# Point mutations in a minibinder against a bacterial NIPSNAP domain-containing protein

The target was a bacterial NIPSNAP domain-containing protein.

Target sequence: MEDRISAGLYLEMTKLSPAEYAKQRVAEVLALAEVERASWWQNQRPNRKEFPRRLPEFTTLGVYEVGPAFKAPEPPSDVTGHHFHHYPRPGQGNLSGKPTLGLELVLVSPKTPEGAQALRDWADFVHIRQIAAASVPGFTMITPYENVTGGEPRFMHFYEMDTEDAEGAFQRMVPETQKRIGNSGKLWDEWFGHEQLVIDYVNTFARVGEAWSRESGR

Starting binder sequence: SKLTLEEFLDELEDLMNKKKYGSAATFISENKEDMDQEFKDKGRDFLKEKFGDYSFVWNFAFPD

Here is the predicted structure of the unmutated complex.
């Protein structure tokens, strides 16, 4: 479990298996300047249908904790990269003292550039707030990030979990939130969605491995 | 009480037009036990055709 918030996350998405990705790519990215730590993750629901997608589905997520001077590389043709910087709002949740073994990755964008702040405020003060307050079993910290280009996907919400059963934890999220706000009425309507909300991608991942850069071997 | 397809779609459309997305999702979920497959297909297609990428509203009641 880490209390340190990285200045940024560099994400890689690929249809390679986690083992193939780790063998072919992780050491290469970890050797780049400003890369502190790598982890790679197995998509838990490659056939997920309940959310819209504006990005292709993929098998393996590479997560790289990076410093403020990081320059995203041009990835190989079978890898897509996205660089996010920490959005300057605190993470929300309840730390457990256990390692992060599961992940929900949420990518969202505003319908219009003018709506970006409203979407950000809704995510932080309404949607994520209620999820964090519900103390969903397995969820630990939810941290906001923003695309360094200012383009789409605009925002990334990094949901950390202290269980490798990320999908099981995710399936508890709505029921636990409903215990607080109900399944009807104004709070439920306000939480469930927002007029600026465009969902780019949502899925759950289980950690397969991790590695630290030699520089960060403290 | 069981709704006809026309009555269901009228209410669903009203909720979606009012941007009451949570209420729409709950309404679908509360009626799902009364739907045969043709009803489900037409409801899903209606929502998709009229409101586009709000499929997560329908799929709340039908995650698979």
């Amino acid at each position: 479990m880490e209390d340190r918030i990285s200045a940024g996350l560099y994400l890689e998405m690929t249809k390679l298996s986690p083992a193939e990705y780790a063998k072919q790519r992780v050491a290469e990215v970890l050797a780049l300047a400003e890369v502190e730590r790598a982890s790679w993750w197995q998509n838990q629901r490659p056939n997920r249908k309940e959310f819209p997608r504006r990005l292709p589905e993929f098998t393996t997520l590479g997560v790289y904790e990076v410093g403020p001077a990081f320059k995203a590389p041009e990835p190989p043709s079978d890898v897509t990269g996205h660089h996010f910087h920490h959005y300057p709002r605190p993470g929300q949740g309840n730390l457990s003292g256990k390692p992060t073994l599961g992940l929900e990755l949420v990518l969202v964008s505003p319908k219009t550039p003018e709506g970006a702040q409203a979407l950000r405020d809704w995510a932080d003060f309404v949607h994520i707030r209620q999820i964090a307050a519900a103390s969903v079993p397995g969820f630990t910290m939810i941290t906001p990030y923003e695309n360094v280009t200012g383009g789409e996907p605009r925002f990334m919400h990094f949901y950390e979990m202290d269980t490798e059963d990320a999908e099981g934890a995710f399936q508890r999220m709505v029921p636990e939130t409903q215990k607080r706000i109900g399944n009807s009425g104004k709070l439920w309507d306000e939480w469930f969605g927002h007029e600026q909300l465009v969902i780019d991608y949502v899925n759950t991942f289980a950690r397969v491995g991790e590695a630290w850069s030699r520089e960060s071997g403290r | 009480s069981k709704l006809t397809l026309e009555e269901f779609l009228d209410e669903l459309e009203d909720l979606m037009n009012k941007k009451k997305y949570g209420s729409a999702a709950t309404f679908i979920s509360e009626n799902k036990e009364d739907m045969d497959q043709e009803f489900k297909d037409k409801g899903r297609d209606f929502l998709k055709e009229k409101f586009g990428d709000y499929s997560f509203v329908w799929n709340f009641a039908f995650p698979d």

Every structure and binding outcome described here came from computation, not from experiment.

1. F56Y altered a helix 4 residue of the binder that lay against target P52, F192 and I199. Predicted binding was stronger than for the starting design, and the mutation was kept. Y56 contacted target F192, G193, L197 and I199, while binder Y21 gained contacts with target H194 and E195, and binder V57 with target F192. The tyrosine probably helped seat this whole face of the binder.

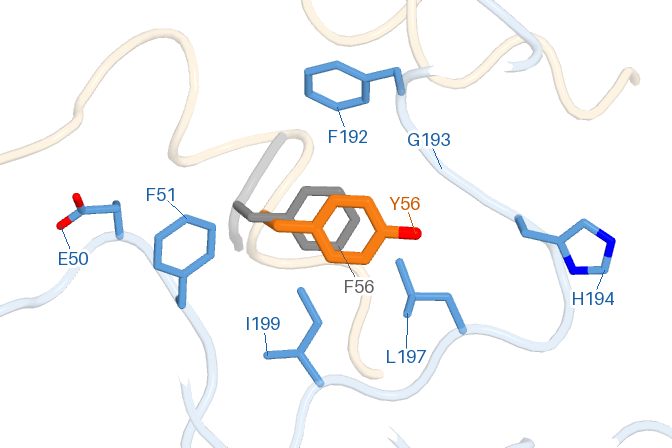
F56Y near target F192, G193, L197 and I199, with the old side chain gray, the new one orange and target residues blue. Throughout, dashed lines are the polar contacts of just the one model drawn; a bond that most other predictions lack is treated as absent in the text.

2. S23H replaced a helix 2 serine that hydrogen-bonded to target D189 through both backbone and side chain. Relative to the best design so far, predicted binding weakened. H23 kept both bonds and added contacts with target S184 and G185, so the contacts did not explain the loss.

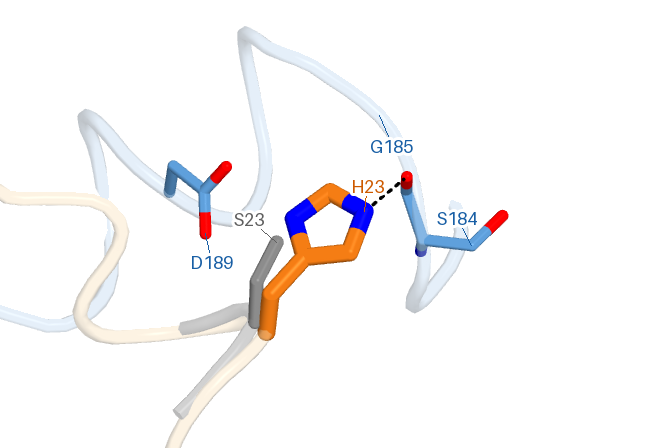
S23H beside target S184, G185 and D189.

3. F60H changed the helix 4 ring that rested on target V174, W188 and F192. Predicted binding was about the same, and F60 stayed. H60 contacted only F192, suggesting that a ring against this target residue supplied much of what the position needed.

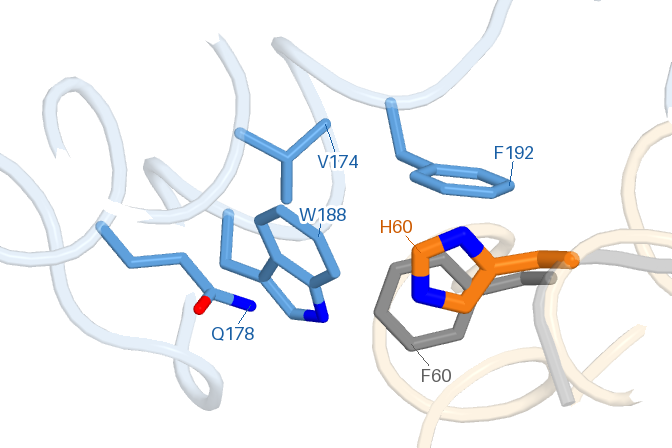
F60H with target V174, Q178, W188 and F192.

4. Y21N exchanged a helix 2 tyrosine lying along target loop residues G193, H194 and E195. The mutant had weaker predicted binding. N21 only grazed target D189 and F192. Binder K19 and Y56 also lost their packing against target E195 and L197, respectively, and binder Y54 its hydrogen bond to target K111. The large ring may have braced neighboring contacts as well as making its own.

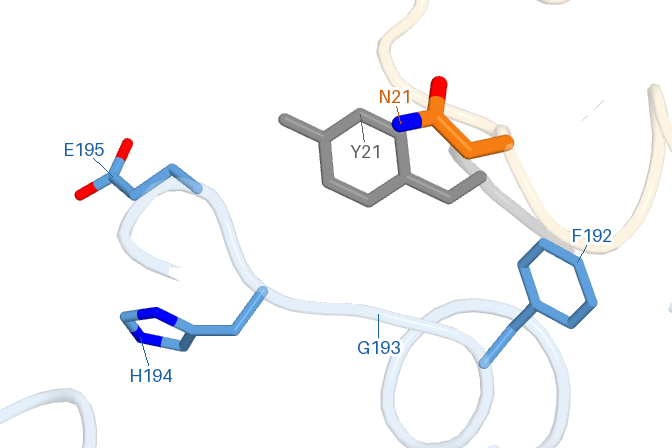
Y21N near target F192, G193, H194 and E195.

5. N59L replaced a helix 4 asparagine that touched target E50 and hydrogen-bonded to the backbone of K49 and E50. Binding was predicted to be weaker. L59 lay against target E50 and F51 without those bonds, and binder V57 lost contact with target F192. A nonpolar side chain seemed a poor match for this charged loop and its exposed backbone.

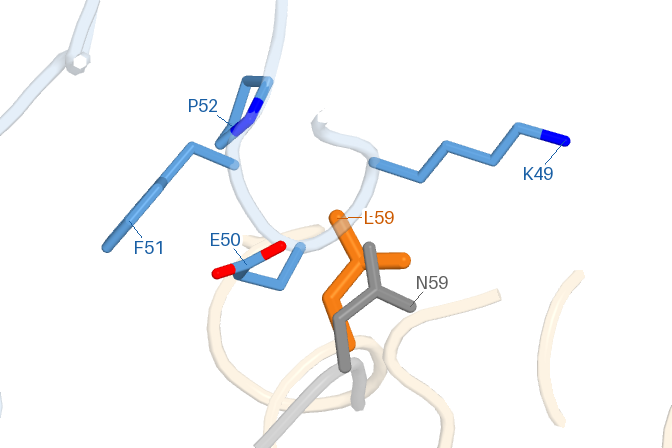
N59L beside target K49, E50, F51 and P52.

6. F60V substituted the phenylalanine that contacted target V174, W188 and F192. Predicted binding weakened. V60 reached only F192, and binder Y21, V57 and N59 lost contacts with target E195, F192 and K49, respectively. Since histidine had been tolerated, the short, branched valine probably lacked the reach and flat surface of a ring.

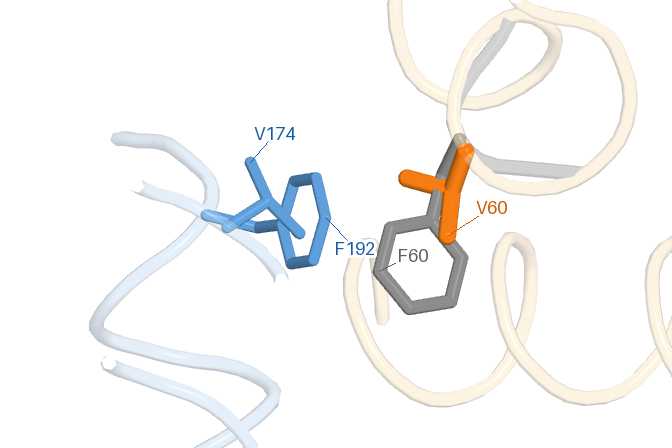
F60V near target V174 and F192, with the earlier binder superimposed on the new pose.

7. G22L added a side chain to a helix 2 glycine whose backbone hydrogen-bonded to target W188 and D189. Predicted binding was far weaker. The mutant could not be placed on the target with confidence. Glycine probably allowed a close backbone approach that left no room for leucine.

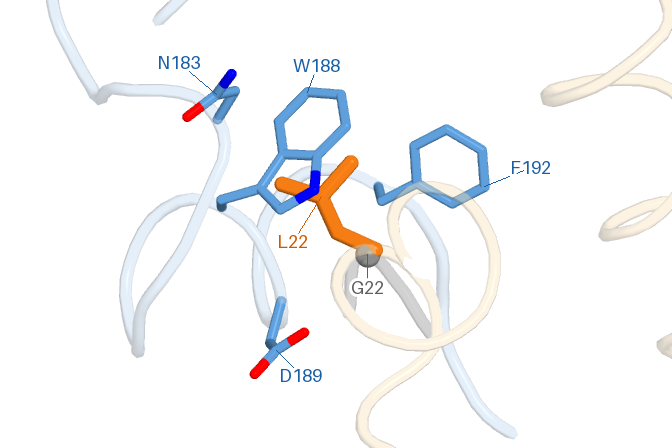
G22L superimposed on the earlier design's pose, near target N183, W188, D189 and F192.

8. F60Y added a hydroxyl to the ring facing target V174, W188 and F192. This left predicted binding essentially unchanged, and the mutation was not adopted. Y60 still contacted W188 and F192 but traded V174 for a hydrogen bond to target Q178, consistent with a site that accepts several kinds of aromatic ring.

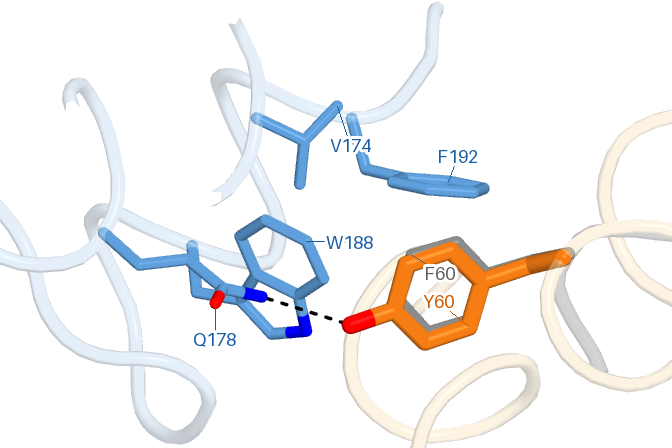
F60Y among target V174, Q178, W188 and F192.

9. V57E changed a helix 4 valine that leaned on target F192. The result was much weaker predicted binding. E57 still touched F192, while binder Y54 lost its hydrogen bond to target K111. The likely cost lay in drawing a carboxylate out of water and against a nonpolar ring.

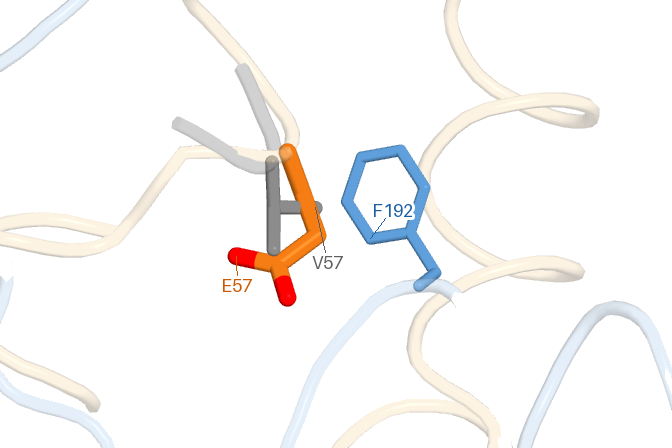
V57E beside target F192.

10. Y54H replaced a binder loop tyrosine that hydrogen-bonded to target K111 and the backbone of E195. Predicted binding strengthened, and this mutant, which also carried F56Y, became the best design so far. H54 bonded instead to the backbone of target H194. Binder Y21 exchanged contact with target E195 for F192, and binder Y56 gained contact with target P52 and a hydrogen bond to the F192 backbone. Binder N59 lost its bond to target K49. The smaller ring may have let the binder settle more snugly around F192.

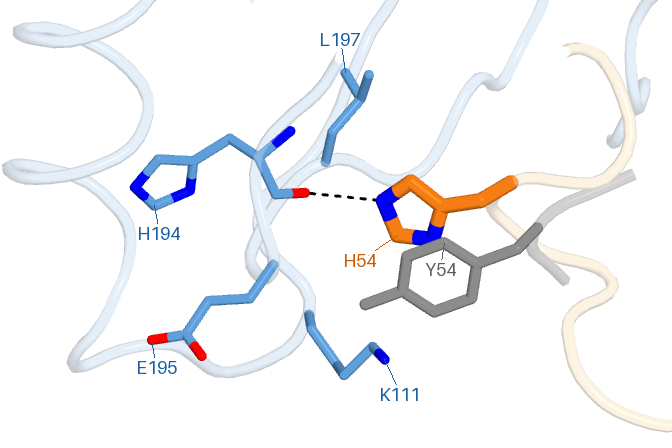
Y54H near target K111, H194, E195 and L197.

11. F27L altered a helix 2 residue that made no consistent contact with the target. Predicted binding hardly moved, and F27 was retained. L27 likewise stayed out of the interface, which probably explained the tolerance.

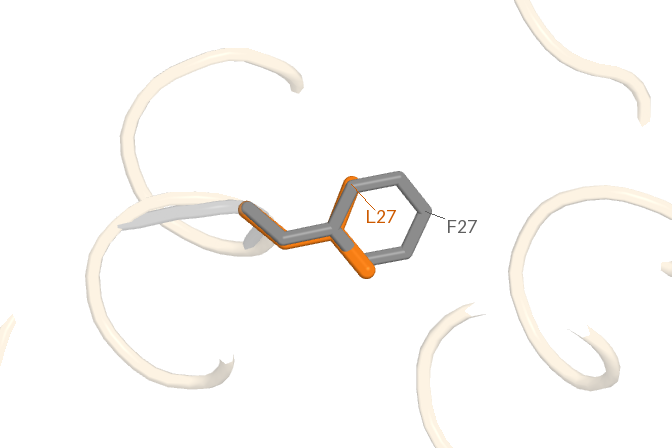
F27L, with no target residue near enough to be drawn.

12. N59K exchanged the helix 4 asparagine, which by this stage simply rested against target E50. Weaker binding was predicted. K59 also touched E50 but formed no salt bridge, leaving no clear explanation in the contacts. Together with N59L, this suggested a preference for a compact, neutral polar side chain.

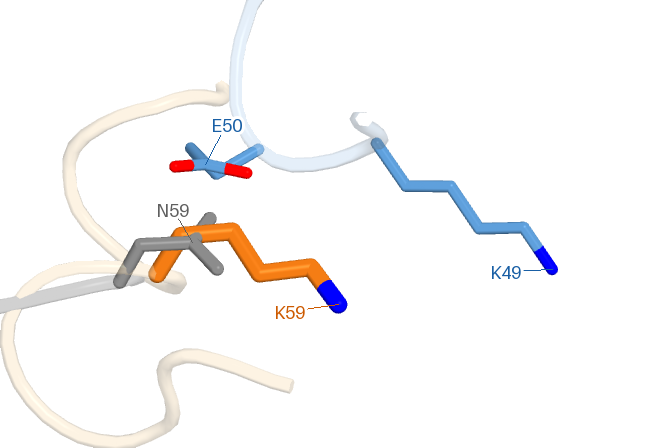
N59K beside target K49 and E50.

13. G22F placed an aromatic ring at the glycine whose backbone bonded to target W188 and D189. Predicted binding weakened sharply. No reliable binding arrangement emerged, pointing, as with leucine, to a lack of space between helix 2 and the target.

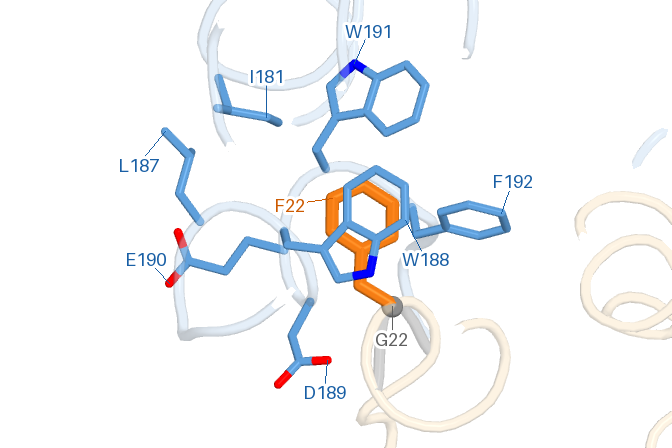
G22F superimposed on the earlier design's pose, near target I181, W188, D189, W191 and F192.

14. S23R replaced the serine that held target D189 through backbone and side-chain hydrogen bonds. The mutant showed weaker predicted binding. R23 kept only the backbone bond and made no salt bridge, and binder G22 lost its own bond to D189. Because histidine had also been unfavorable, serine's small size probably mattered alongside its hydroxyl.

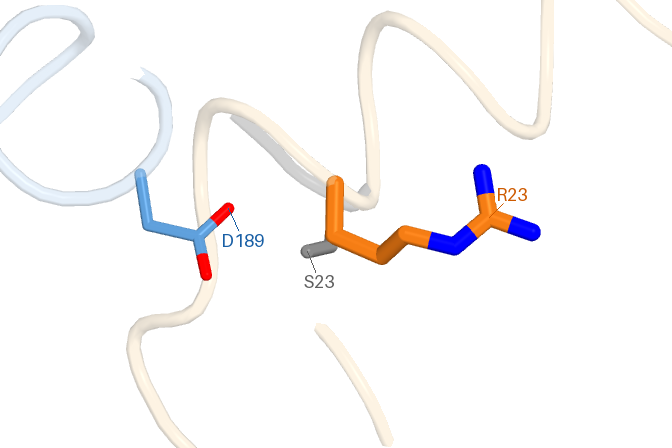
S23R beside target D189.

15. D53M changed a binder loop aspartate that formed a salt bridge with target K111. Predicted binding was weaker. M53 lay against target V198 instead, a nonpolar contact that apparently did not make up for the lost charge pair.

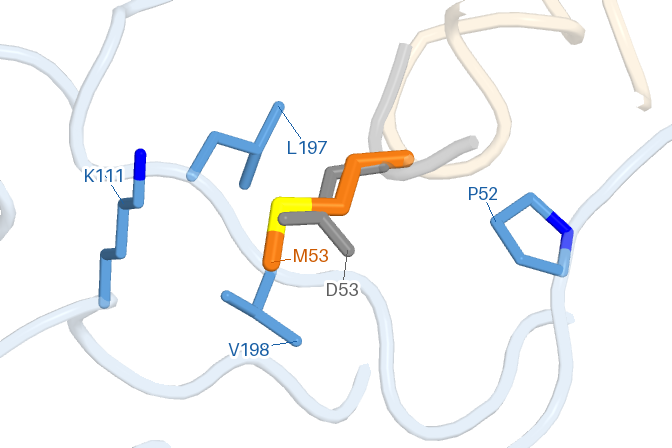
D53M near target P52, K111, L197 and V198.

16. G22V introduced a small branched side chain at the glycine adjoining target W188 and D189. Binding was predicted to be far weaker, and the binder's position on the target was uncertain. Valine fared like leucine and phenylalanine, suggesting that even modest bulk blocked the approach of the backbone.

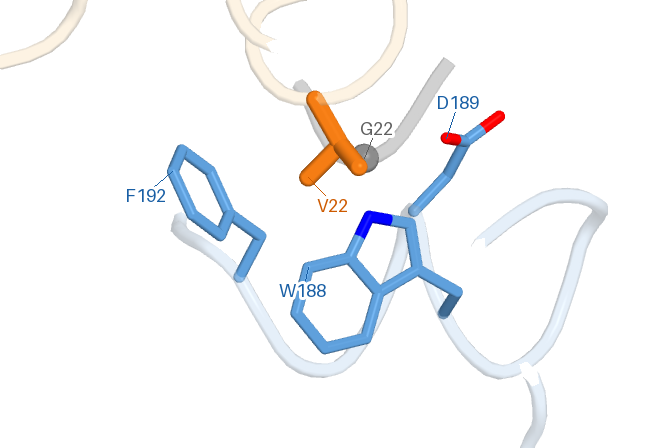
G22V superimposed on the earlier design's pose, near target W188, D189 and F192.

17. G52P replaced a binder loop glycine that only brushed target P52. Predicted binding was stronger, and the mutation joined F56Y and Y54H in the best design so far. The new proline made equally slight contact, and binder Y56 no longer packed against target P52, so the contacts did not account for the gain. Proline restricts backbone motion and may have held the loop nearer its bound shape.

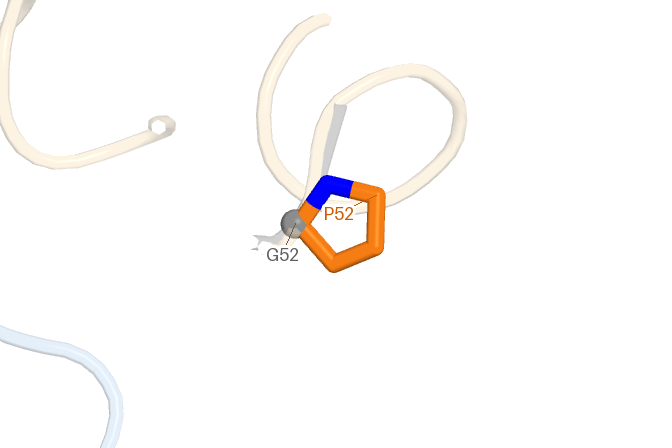
G52P in the binder loop, with no target residue near enough to be drawn.

18. Y21H exchanged the helix 2 tyrosine lying against target F192, G193 and H194. Predicted binding weakened, so Y21 stayed. H21 contacted F192 and G193 but not H194. Although binder H54 gained contact with target G193, binder K19 and D53 lost their salt bridges to target E195 and K111, and binder D64 its hydrogen bond to the target K49 backbone. As with Y21N, a smaller side chain appeared to unsettle contacts well beyond its own.

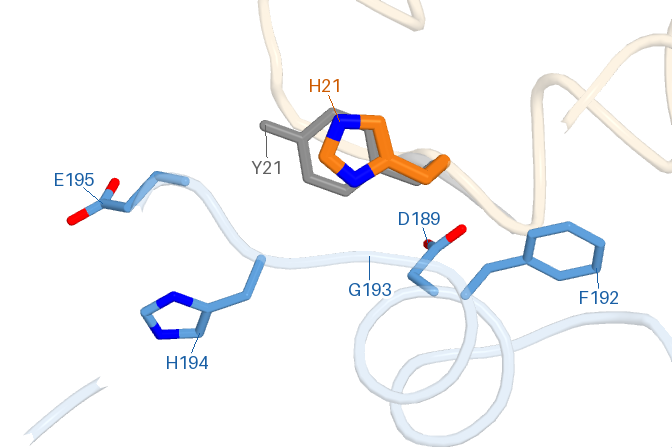
Y21H near target D189, F192, G193, H194 and E195.

The best design overall carried G52P/Y54H/F56Y. Its predicted binding was far stronger than that of the starting design, and its interface was modelled with confidence.

Final binder sequence: SKLTLEEFLDELEDLMNKKKYGSAATFISENKEDMDQEFKDKGRDFLKEKFPDHSYVWNFAFPD

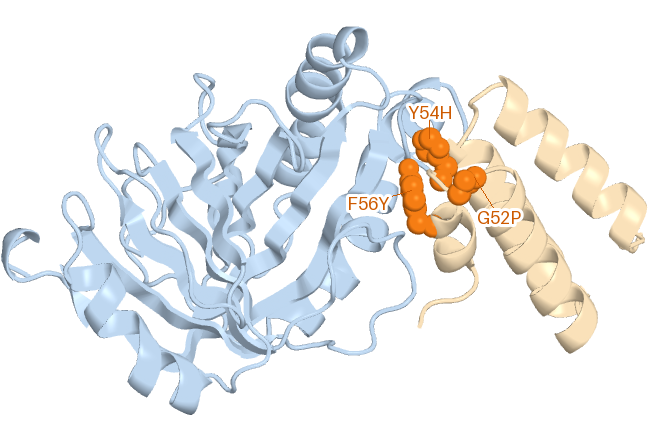
The final complex, with the target pale blue, the binder pale orange and the side chains changed by G52P/Y54H/F56Y as orange spheres.

The predictions favored a binder that surrounded target F192 with aromatic and nonpolar side chains, supplied by Y21, A25, Y56, V57 and F60. Tyrosine was preferred to phenylalanine at binder position 56 and to smaller residues at 21, while position 60 accepted each aromatic ring tried. Against target W188 and D189, they favored a closely approaching helix with glycine at 22 and a small hydrogen-bonding serine at 23. The preferred binder loop had proline at 52, aspartate at 53 to pair with target K111, and histidine at 54 to bond to the target H194 backbone.

The changes most to be avoided, judging by predicted binding, were added bulk at binder position 22 and a negative charge at 57. Lesser penalties followed from enlarging residue 23, removing the ring at 60 or the charge at 53, and replacing asparagine at 59 with leucine or lysine.